The target was a cutinase from Pezizomycotina.

Target sequence: MKLAIIFPLFIASTLAAPTPQGLFSGLGALFGVRGGAAGGATRNDIQDGKCAPTTIVYARGTSEPGNVGAIAGPPFFTALQAIMGNNIAVQGVNSYPADVAGFIAGGSNTGAKFMADIVQQAVTSCNSTKIVMAGYSQGAQVVHKAAAQLSTTAQSKVMAIVTFGDPDNGQAFPGVLNGREKSICRNGDLICKGLAIVQAAHLQYGQDAQAAAQFVQAQMATA

Starting minibinder sequence: MSKTLKELIKEMIKLFFDFVEKHKEKINPEVLEKMIANLILFIVNVIDYYNKHGMSEEVFEKFKKKFKKTLQYLVDNPDDKDVRLAPV

The predicted pose of the binder on its target:
């Protein structure tokens, strides 16, 4: 058996992966790939001291650019902005390499710590903000791990959890967070069944942005 | 006692060959090529994770579980041409 089989598969996987459109100028670039939101692939509203009545803390998928990527995050933020106007702040998860080994291992521990810490920072720094925790692919694993690190006070401020293509689909959230989640898994997405196989469905969660935003709106109405 | 990297890699290889022997009647050359690519993907990522973090028994069980599930999918779906072995 020749080693040449190994090299083409790894190269094809990294080279064939959809890249977010890196070109920017005008509103189209601000919304990212097809229906993306303003701010492109990197959002640091909480770290930059911006507060809003609703704070979205979002973890990107494996190998996505910036801290919010392009596939699910930006379309979700665009749909939220359409419903809530300028009443949202968006913070991506930093300290998070979003590598393949981290996905296989159950999600980035450093990403999860950052997500938990920045949620708690938003609660203390932004008066009366309500938190949405969200993630795509490995980012959803990060959401599960971060949720397990939250104090009961911080949990009470997290009104919605949204996951796209969640490898841990079906895993309960701790405490009062259980029942505040919407797990979006497209038919045919084997990642949601716990496999390490990416099918076309795993790349299509931008199409679920409206349904995700409507869920968040409903959860905020119960606050 | 945590396992050395060599021991982890030997376990992955043993799992692979035990699986191949158990399912050999379902494995044609095309399926075998995908299974070998999967083994190499998982070994590369065991090495990467080990070097960055070390490898607890709990985490290595997660690697083995995903590896076995992926091998099982490949033998049960020999005609699936859209398999990508690296997540986005």
């Amino acid at each position: 058996m020749k080693l040449a089989i190994i090299f083409p598969l790894f190269i094809a996987s990294t080279l064939a992966a959809p890249t977010p459109q890196g070109l920017f100028s005008g509103l189209g670039a601000l919304f990212g790939v097809r229906g993306g939101a303003a701010g492109g692939a990197t959002r640091n509203d909480i770290q930059d001291g911006k507060c809003a009545p609703t704070t979205i803390v979002y973890a990107r998928g494996t190998s996505e650019p910036g801290n919010v990527g392009a596939i699910a995050g930006p379309p979700f933020f665009t749909a939220l902005q359409a419903i809530m106007g300028n009443n949202i702040a968006v913070q991506g998860v930093n300290s998070y390499p979003a590598d393949v080994a981290g996905f296989i291992a159950g999600g980035s521990n450093t990403g999860a710590k950052f997500m938990a810490d920045i949620v708690q920072q938003a609660v203390t720094s932004c008066n009366s903000t309500k938190i949405v925790m969200a993630g795509y692919s490995q980012g959803a694993q990060v959401v599960h791990k971060a949720a397990a690190q939250l104090s009961t006070t911080a949990q009470s401020k997290v009104m919605a959890i949204v996951t796209f293509g969640d490898p841990d689909n079906g895993q309960a959230f701790p405490g009062v967070l259980n029942g505040r989640e919407k797990s979006i898994c497209r038919n045919g997405d084997l990642i949601c069944k716990g496999l390490a196989i990416v099918q076309a469905a795993h790349l299509q969660y931008g199409q679920d942005a409206q349904a995700a935003a409507q869920f968040v709106q409903a959860q905020m109405a119960t606050a | 006692m945590s396992k050395t990297l060599k021991e982890l890699i030997k376990e992955m290889i043993k799992l692979f060959f035990d699986f191949v022997e158990k399912h050999k009647e379902k494995i044609n050359p095309e399926v075998l090529e995908k299974m070998i690519a999967n083994l190499i993907l998982f070994i590369v990522n065991v090495i990467d994770y080990y070097n960055k973090h070390g490898m607890s028994e709990e985490v290595f069980e997660k690697f083995k579980k995903k590896f076995k599930k992926t091998l099982q999918y490949l033998v049960d779906n020999p005609d699936d041409k859209d398999v990508r072995l690296a997540p986005v």

Nothing was measured in a lab: every structure and outcome below is a computed prediction.

## Design 1: K66R

The binder mutation K66R underperformed the starting design in silico by a wide margin and was dropped. On helix 3, the lysine had lain against target F103 and I104. Arginine hydrogen-bonded to the backbone of target I104 and G194, but lost the F103 contact, and the binder shifted. The new bonds apparently did not make up for the disturbed fit.

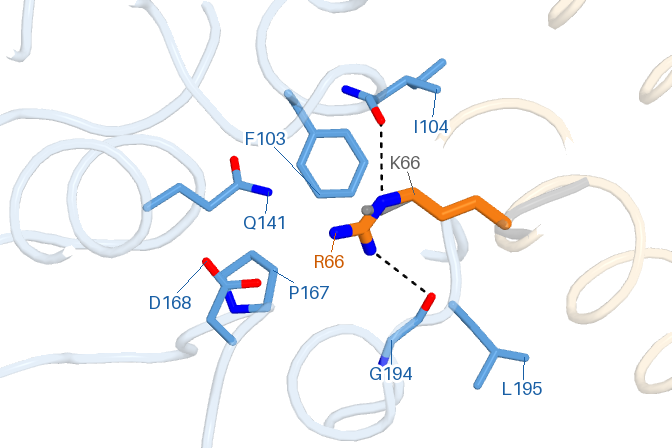
K66R near target F103, I104 and G194, with the old binder overlaid on the new pose (old side chain gray, new orange, target blue). Dashes in these pictures mark polar contacts in a single prediction; some don't hold up in repeat predictions, and the text doesn't count them.

## Design 2: V83P

V83P underperformed in silico, leaving the start as the running best. The loop valine had rested on target I197, which proline only grazed. The pose moved, and binder F42 lost target A196. Proline restricts the backbone, which may have kept the loop from settling against the target.

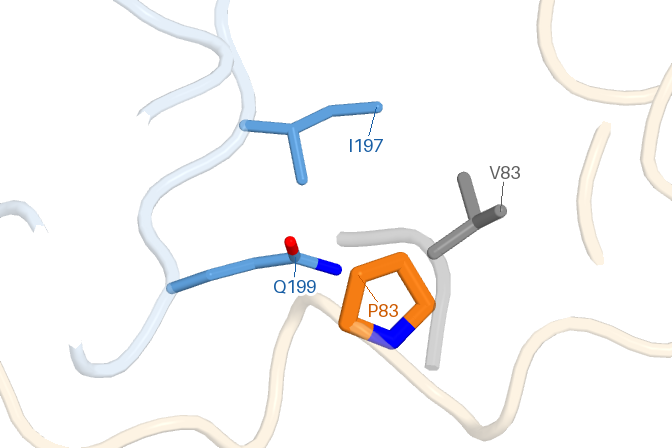
V83P beside target I197 and Q199.

## Design 3: L41F

L41F outperformed the start in silico and became the running best. Leucine at this helix 2 position had made no lasting target contact, whereas phenylalanine reached target V100 and I104. The larger ring probably helped by covering these hydrophobic side chains.

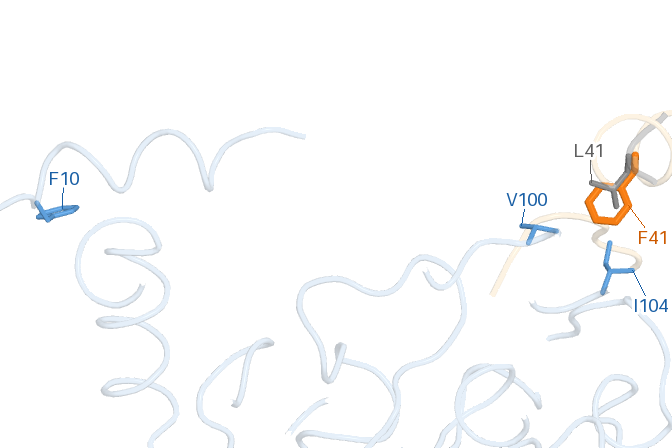
L41F with target V100 and I104.

## Design 4: Y49L+F63V+D80N

In silico, Y49L+F63V+D80N greatly underperformed the running best and was discarded. On helix 2, L49 kept the tyrosine's partners, target A101 and A105. On helix 3, the smaller V63 lost both, retaining only target I104. In the loop, N80 gave up the hydrogen bond to target Q199. The pose shifted, and binder N45 lost its hold on target A101. Reduced aromatic bulk is a plausible cause, but no mutation was isolated.

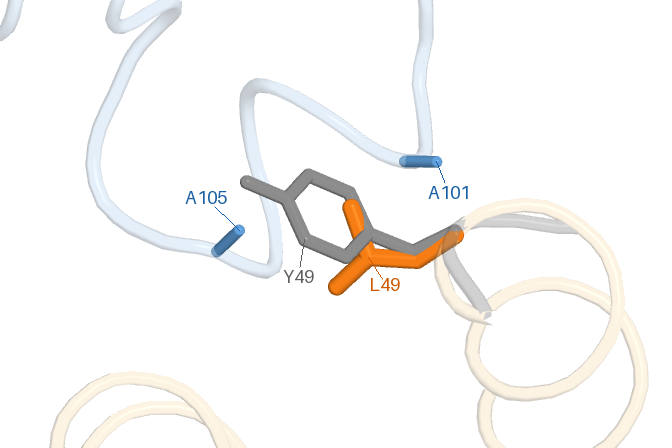
Y49L near target A101 and A105, with the old binder overlaid on the new pose.

## Design 5: K62N

K62N roughly matched the running best in silico and was not kept. The helix 3 lysine had only skimmed target I104, A105 and G106. Asparagine sat against target A105 and hydrogen-bonded to its backbone, yet this closer contact brought no evident benefit.

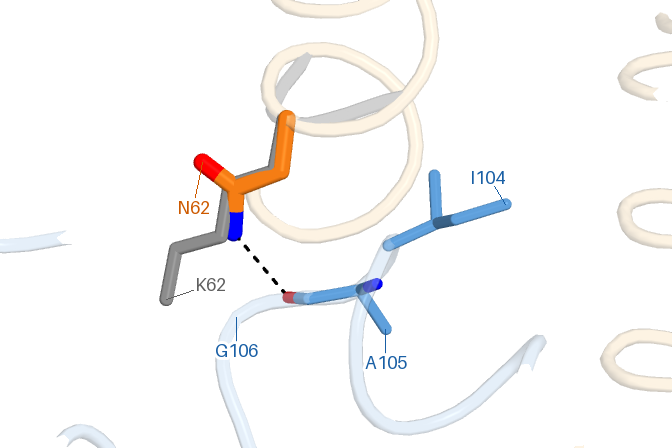
K62N near target I104, A105 and G106, with the old binder overlaid on the new pose.

## Design 6: F41Y+Y49V+K52N+V59I

The combination F41Y+Y49V+K52N+V59I underperformed heavily in silico and was rejected. Previously, binder F41 had covered target V100 and I104, binder Y49 and V59 had met target A105, and binder K52 had formed a salt bridge with target D99. The variant could not be placed reliably, so its contacts are unknown. Losing the charge at 52 or the ring at 49 might have contributed.

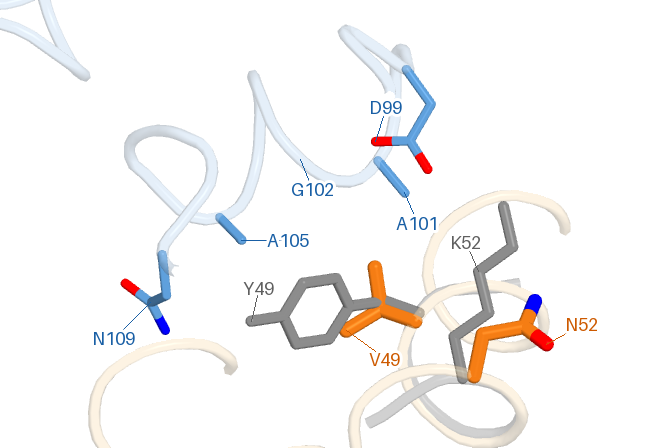
Y49V+K52N near target D99, A101 and A105, with the variant overlaid on the earlier pose.

## Design 7: L71A

With L71A, the binder outperformed the running best in silico, and the mutation was carried forward. Neither side chain at this helix 3 position made steady target contact, but neighboring T70 gained a hydrogen bond to the backbone of target A196. The effect was probably indirect, with the smaller residue letting the helix settle differently.

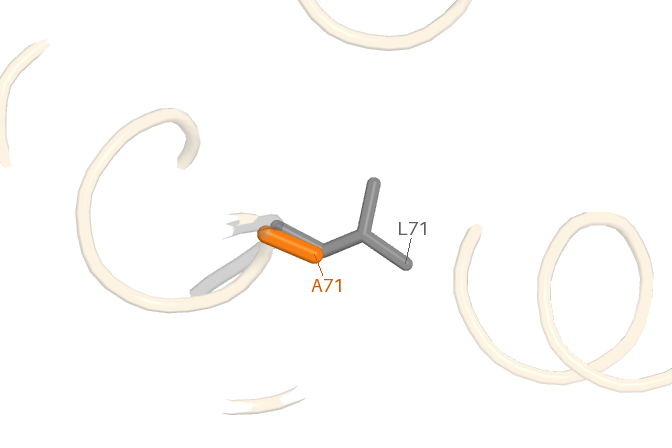
L71A, with no target residue close enough to show.

## Design 8: F42I+V46L+A71L+R84K

F42I+V46L+A71L+R84K underperformed in silico, so the running best stood. On helix 2, I42 kept target I104 but lost target A196, while position 46 stayed out of contact. In the loop, K84 lost the arginine's faint contacts around target V198. Binder T70 also lost its new hydrogen bond, consistent with the return of L71, although the blame cannot be divided among the mutations.

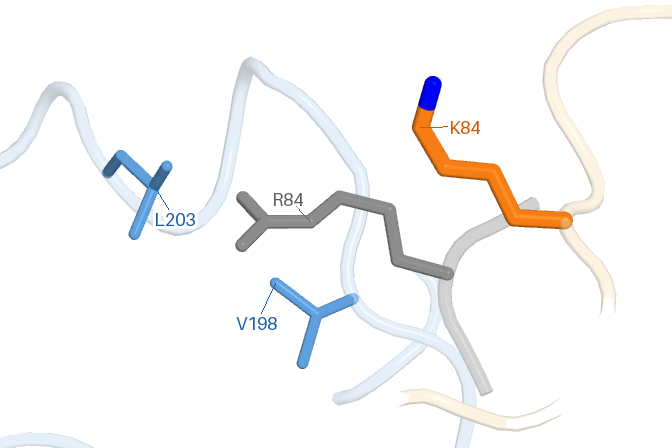
R84K near target V198 and L203.

## Design 9: D48N+K66R+D82T

The design carrying D48N+K66R+D82T underperformed in silico and was set aside. On helix 2, N48 removed a negative charge near target D99 but loosened contact with target A101. In the loop, T82 gained a hydrogen bond to target Q199. Binder R66 again traded target F103 for backbone hydrogen bonds. Design 1 makes arginine the likeliest culprit, without clearing the others.

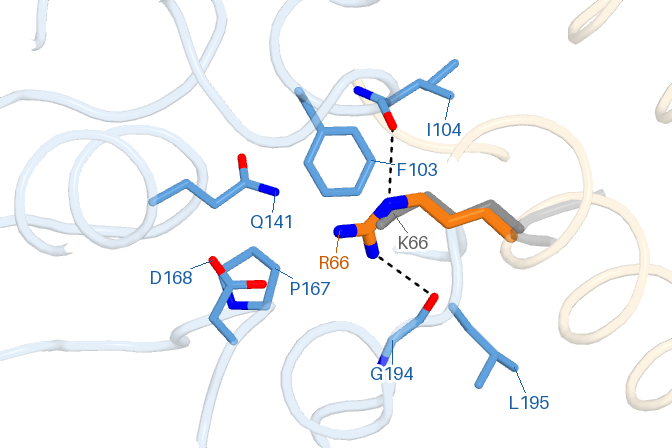
K66R among target F103, I104 and G194.

## Design 10: N45G+V59I+F63W

N45G+V59I+F63W severely underperformed the running best in silico and was dropped. On helix 2, N45 had nestled among target V100, A101 and I104, bonding to the A101 backbone. On helix 3, V59 and F63 had both met target A105. No trustworthy pose emerged for the variant. Glycine removes the side chain and tends to destabilize helices, while tryptophan may have crowded the interface; either could have mattered.

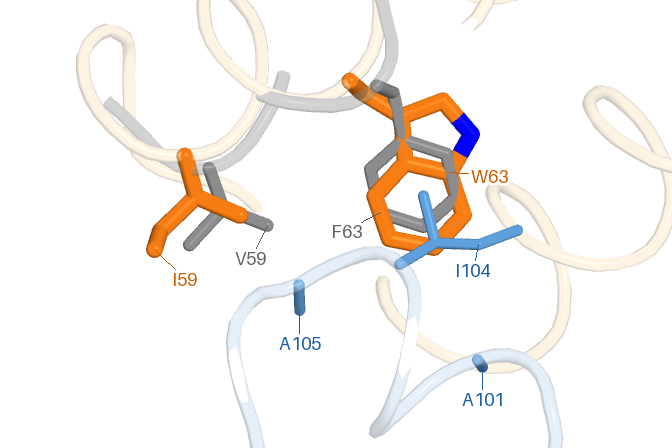
V59I+F63W beside target A101, I104 and A105.

## Design 11: V46L+K69R+P87Q

In silico, V46L+K69R+P87Q outperformed the running best and replaced it. Binder L46 made no steady target contact, and R69 on helix 3, like the lysine, only brushed target K193, G194 and L195. In the loop, Q87 lightly touched target S63 and V100, where proline had no lasting contact. These small differences do not explain the gain.

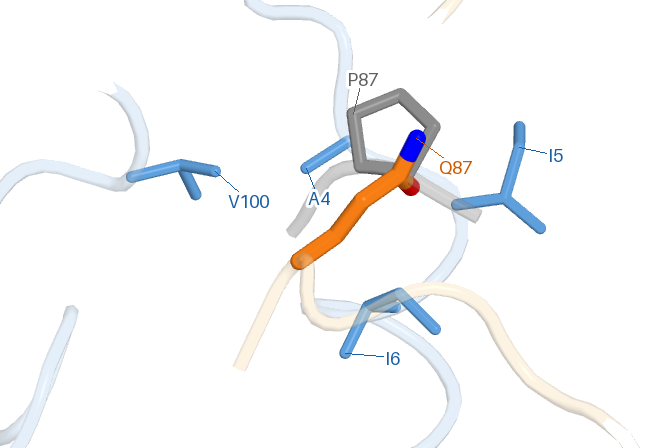
P87Q near target A4, I5, I6 and V100.

## Design 12: K66L

K66L underperformed in silico and was not retained. Leucine preserved the lysine's contacts with target F103 and I104 and added target L195 and A196. Binder R69 also gained hydrogen bonds to the backbone of target K193 and G194. The contacts leave the loss unexplained, a reminder that more contact need not improve a design.

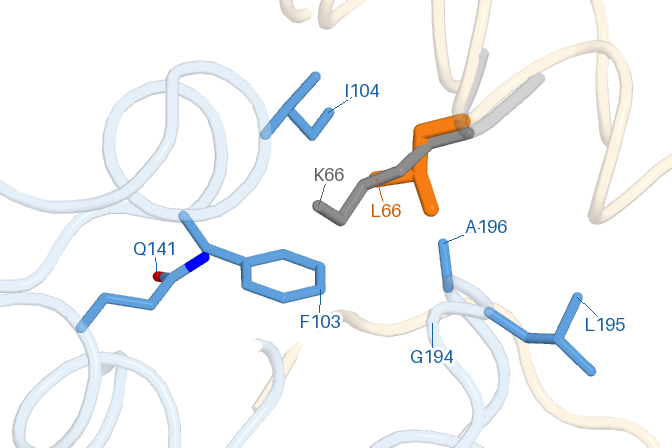
K66L among target F103, I104, L195 and A196.

## Design 13: L85F

L85F performed about level in silico, so the running best was unchanged. Both side chains at this loop position merely grazed target A196. Nearby, binder Q87 gained a backbone hydrogen bond with target S63 and binder V88 met target V198, without a clear payoff.

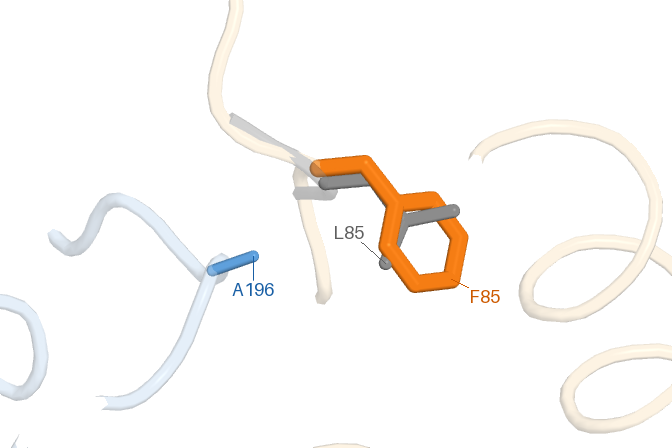
L85F beside target A196, with the old binder overlaid on the new pose.

## Design 14: N45Y+A86N+Q87V+V88W

N45Y+A86N+Q87V+V88W underperformed by a large margin in silico and was discarded. At the binder's tail, V87 reached target V198, and W88 spread across a largely hydrophobic patch including target V100, F103 and I191. However, binder Y45 lost the hydrogen bond to target A101, and binder N86 left target F103 and A196. The pose shifted, and the backbone pairings of binder 86 with target A196 and binder R84 with target V198 disappeared. Those losses may have outweighed the added packing.

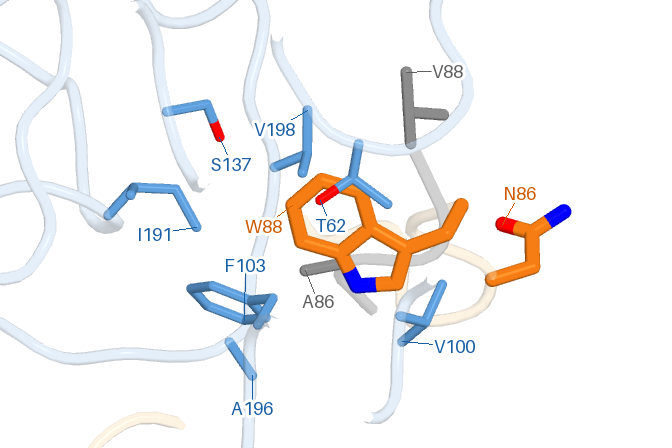
A86N+V88W near target V100, F103, I191, A196 and V198.

## Design 15: F42I+K62N+K66V+D80L

With F42I+K62N+K66V+D80L, the binder outperformed the running best in silico, and all four mutations were kept. Binder I42 and V66 retained target I104 while releasing target A196 and F103, respectively. Binder N62 removed a positive charge near target K145 and bonded to the backbone of target A105. In the loop, L80 exchanged a hydrogen bond with target Q199 for hydrophobic contact with target I197.

Elsewhere, binder L74 replaced Y73 against target I197, binder F41 reached target A196, and binder K81 made a backbone hydrogen bond with target Q199. Better enclosure of target I197 may have helped, but no single mutation can take the credit.

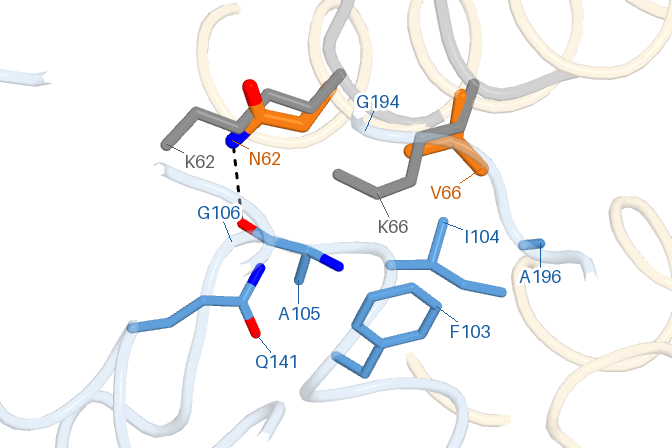
K62N+K66V near target F103, I104 and A105.

## The overall best

Design 15 was the overall best and far outperformed the start in silico. It carried L41F+F42I+V46L+K62N+K66V+K69R+L71A+D80L+P87Q.

Final sequence: MSKTLKELIKEMIKLFFDFVEKHKEKINPEVLEKMIANLIFIIVNLIDYYNKHGMSEEVFENFKKVFKRTAQYLVDNPDLKDVRLAQV

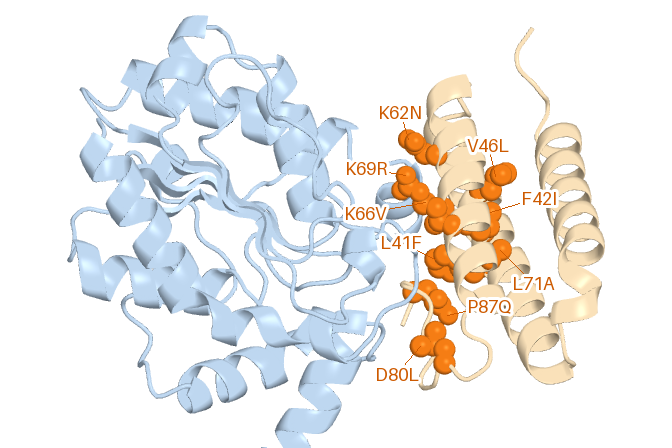
The final complex, with the target pale blue, the binder pale orange and side chains changed from the start as orange spheres.

## What this target wants

The predictions favored covering two hydrophobic stretches of the target. The first, target V100 to A105, was met by aromatic rings at binder 41, 49 and 63 and aliphatic side chains at 42, 59 and 66. Among these, only F41 was shown to help on its own. Binder N45 and N62 supplied hydrogen bonds to the target backbone, and binder K52 paired with target D99.

The second stretch, target L195 to V198, was met by binder Y73, L74, L80 and L85. Hydrogen bonds from binder T70 and the backbones of R84 and A86 anchored it, and a small residue at binder 71 was favored despite making no steady contact.

The predictions disfavored arginine or leucine at binder 66 and proline at 83. They also strongly disfavored combinations that replaced binder N45, Y49 or F63, though those mutations were never isolated. Extra contacts alone were a poor guide, and every design that shifted the pose underperformed in silico.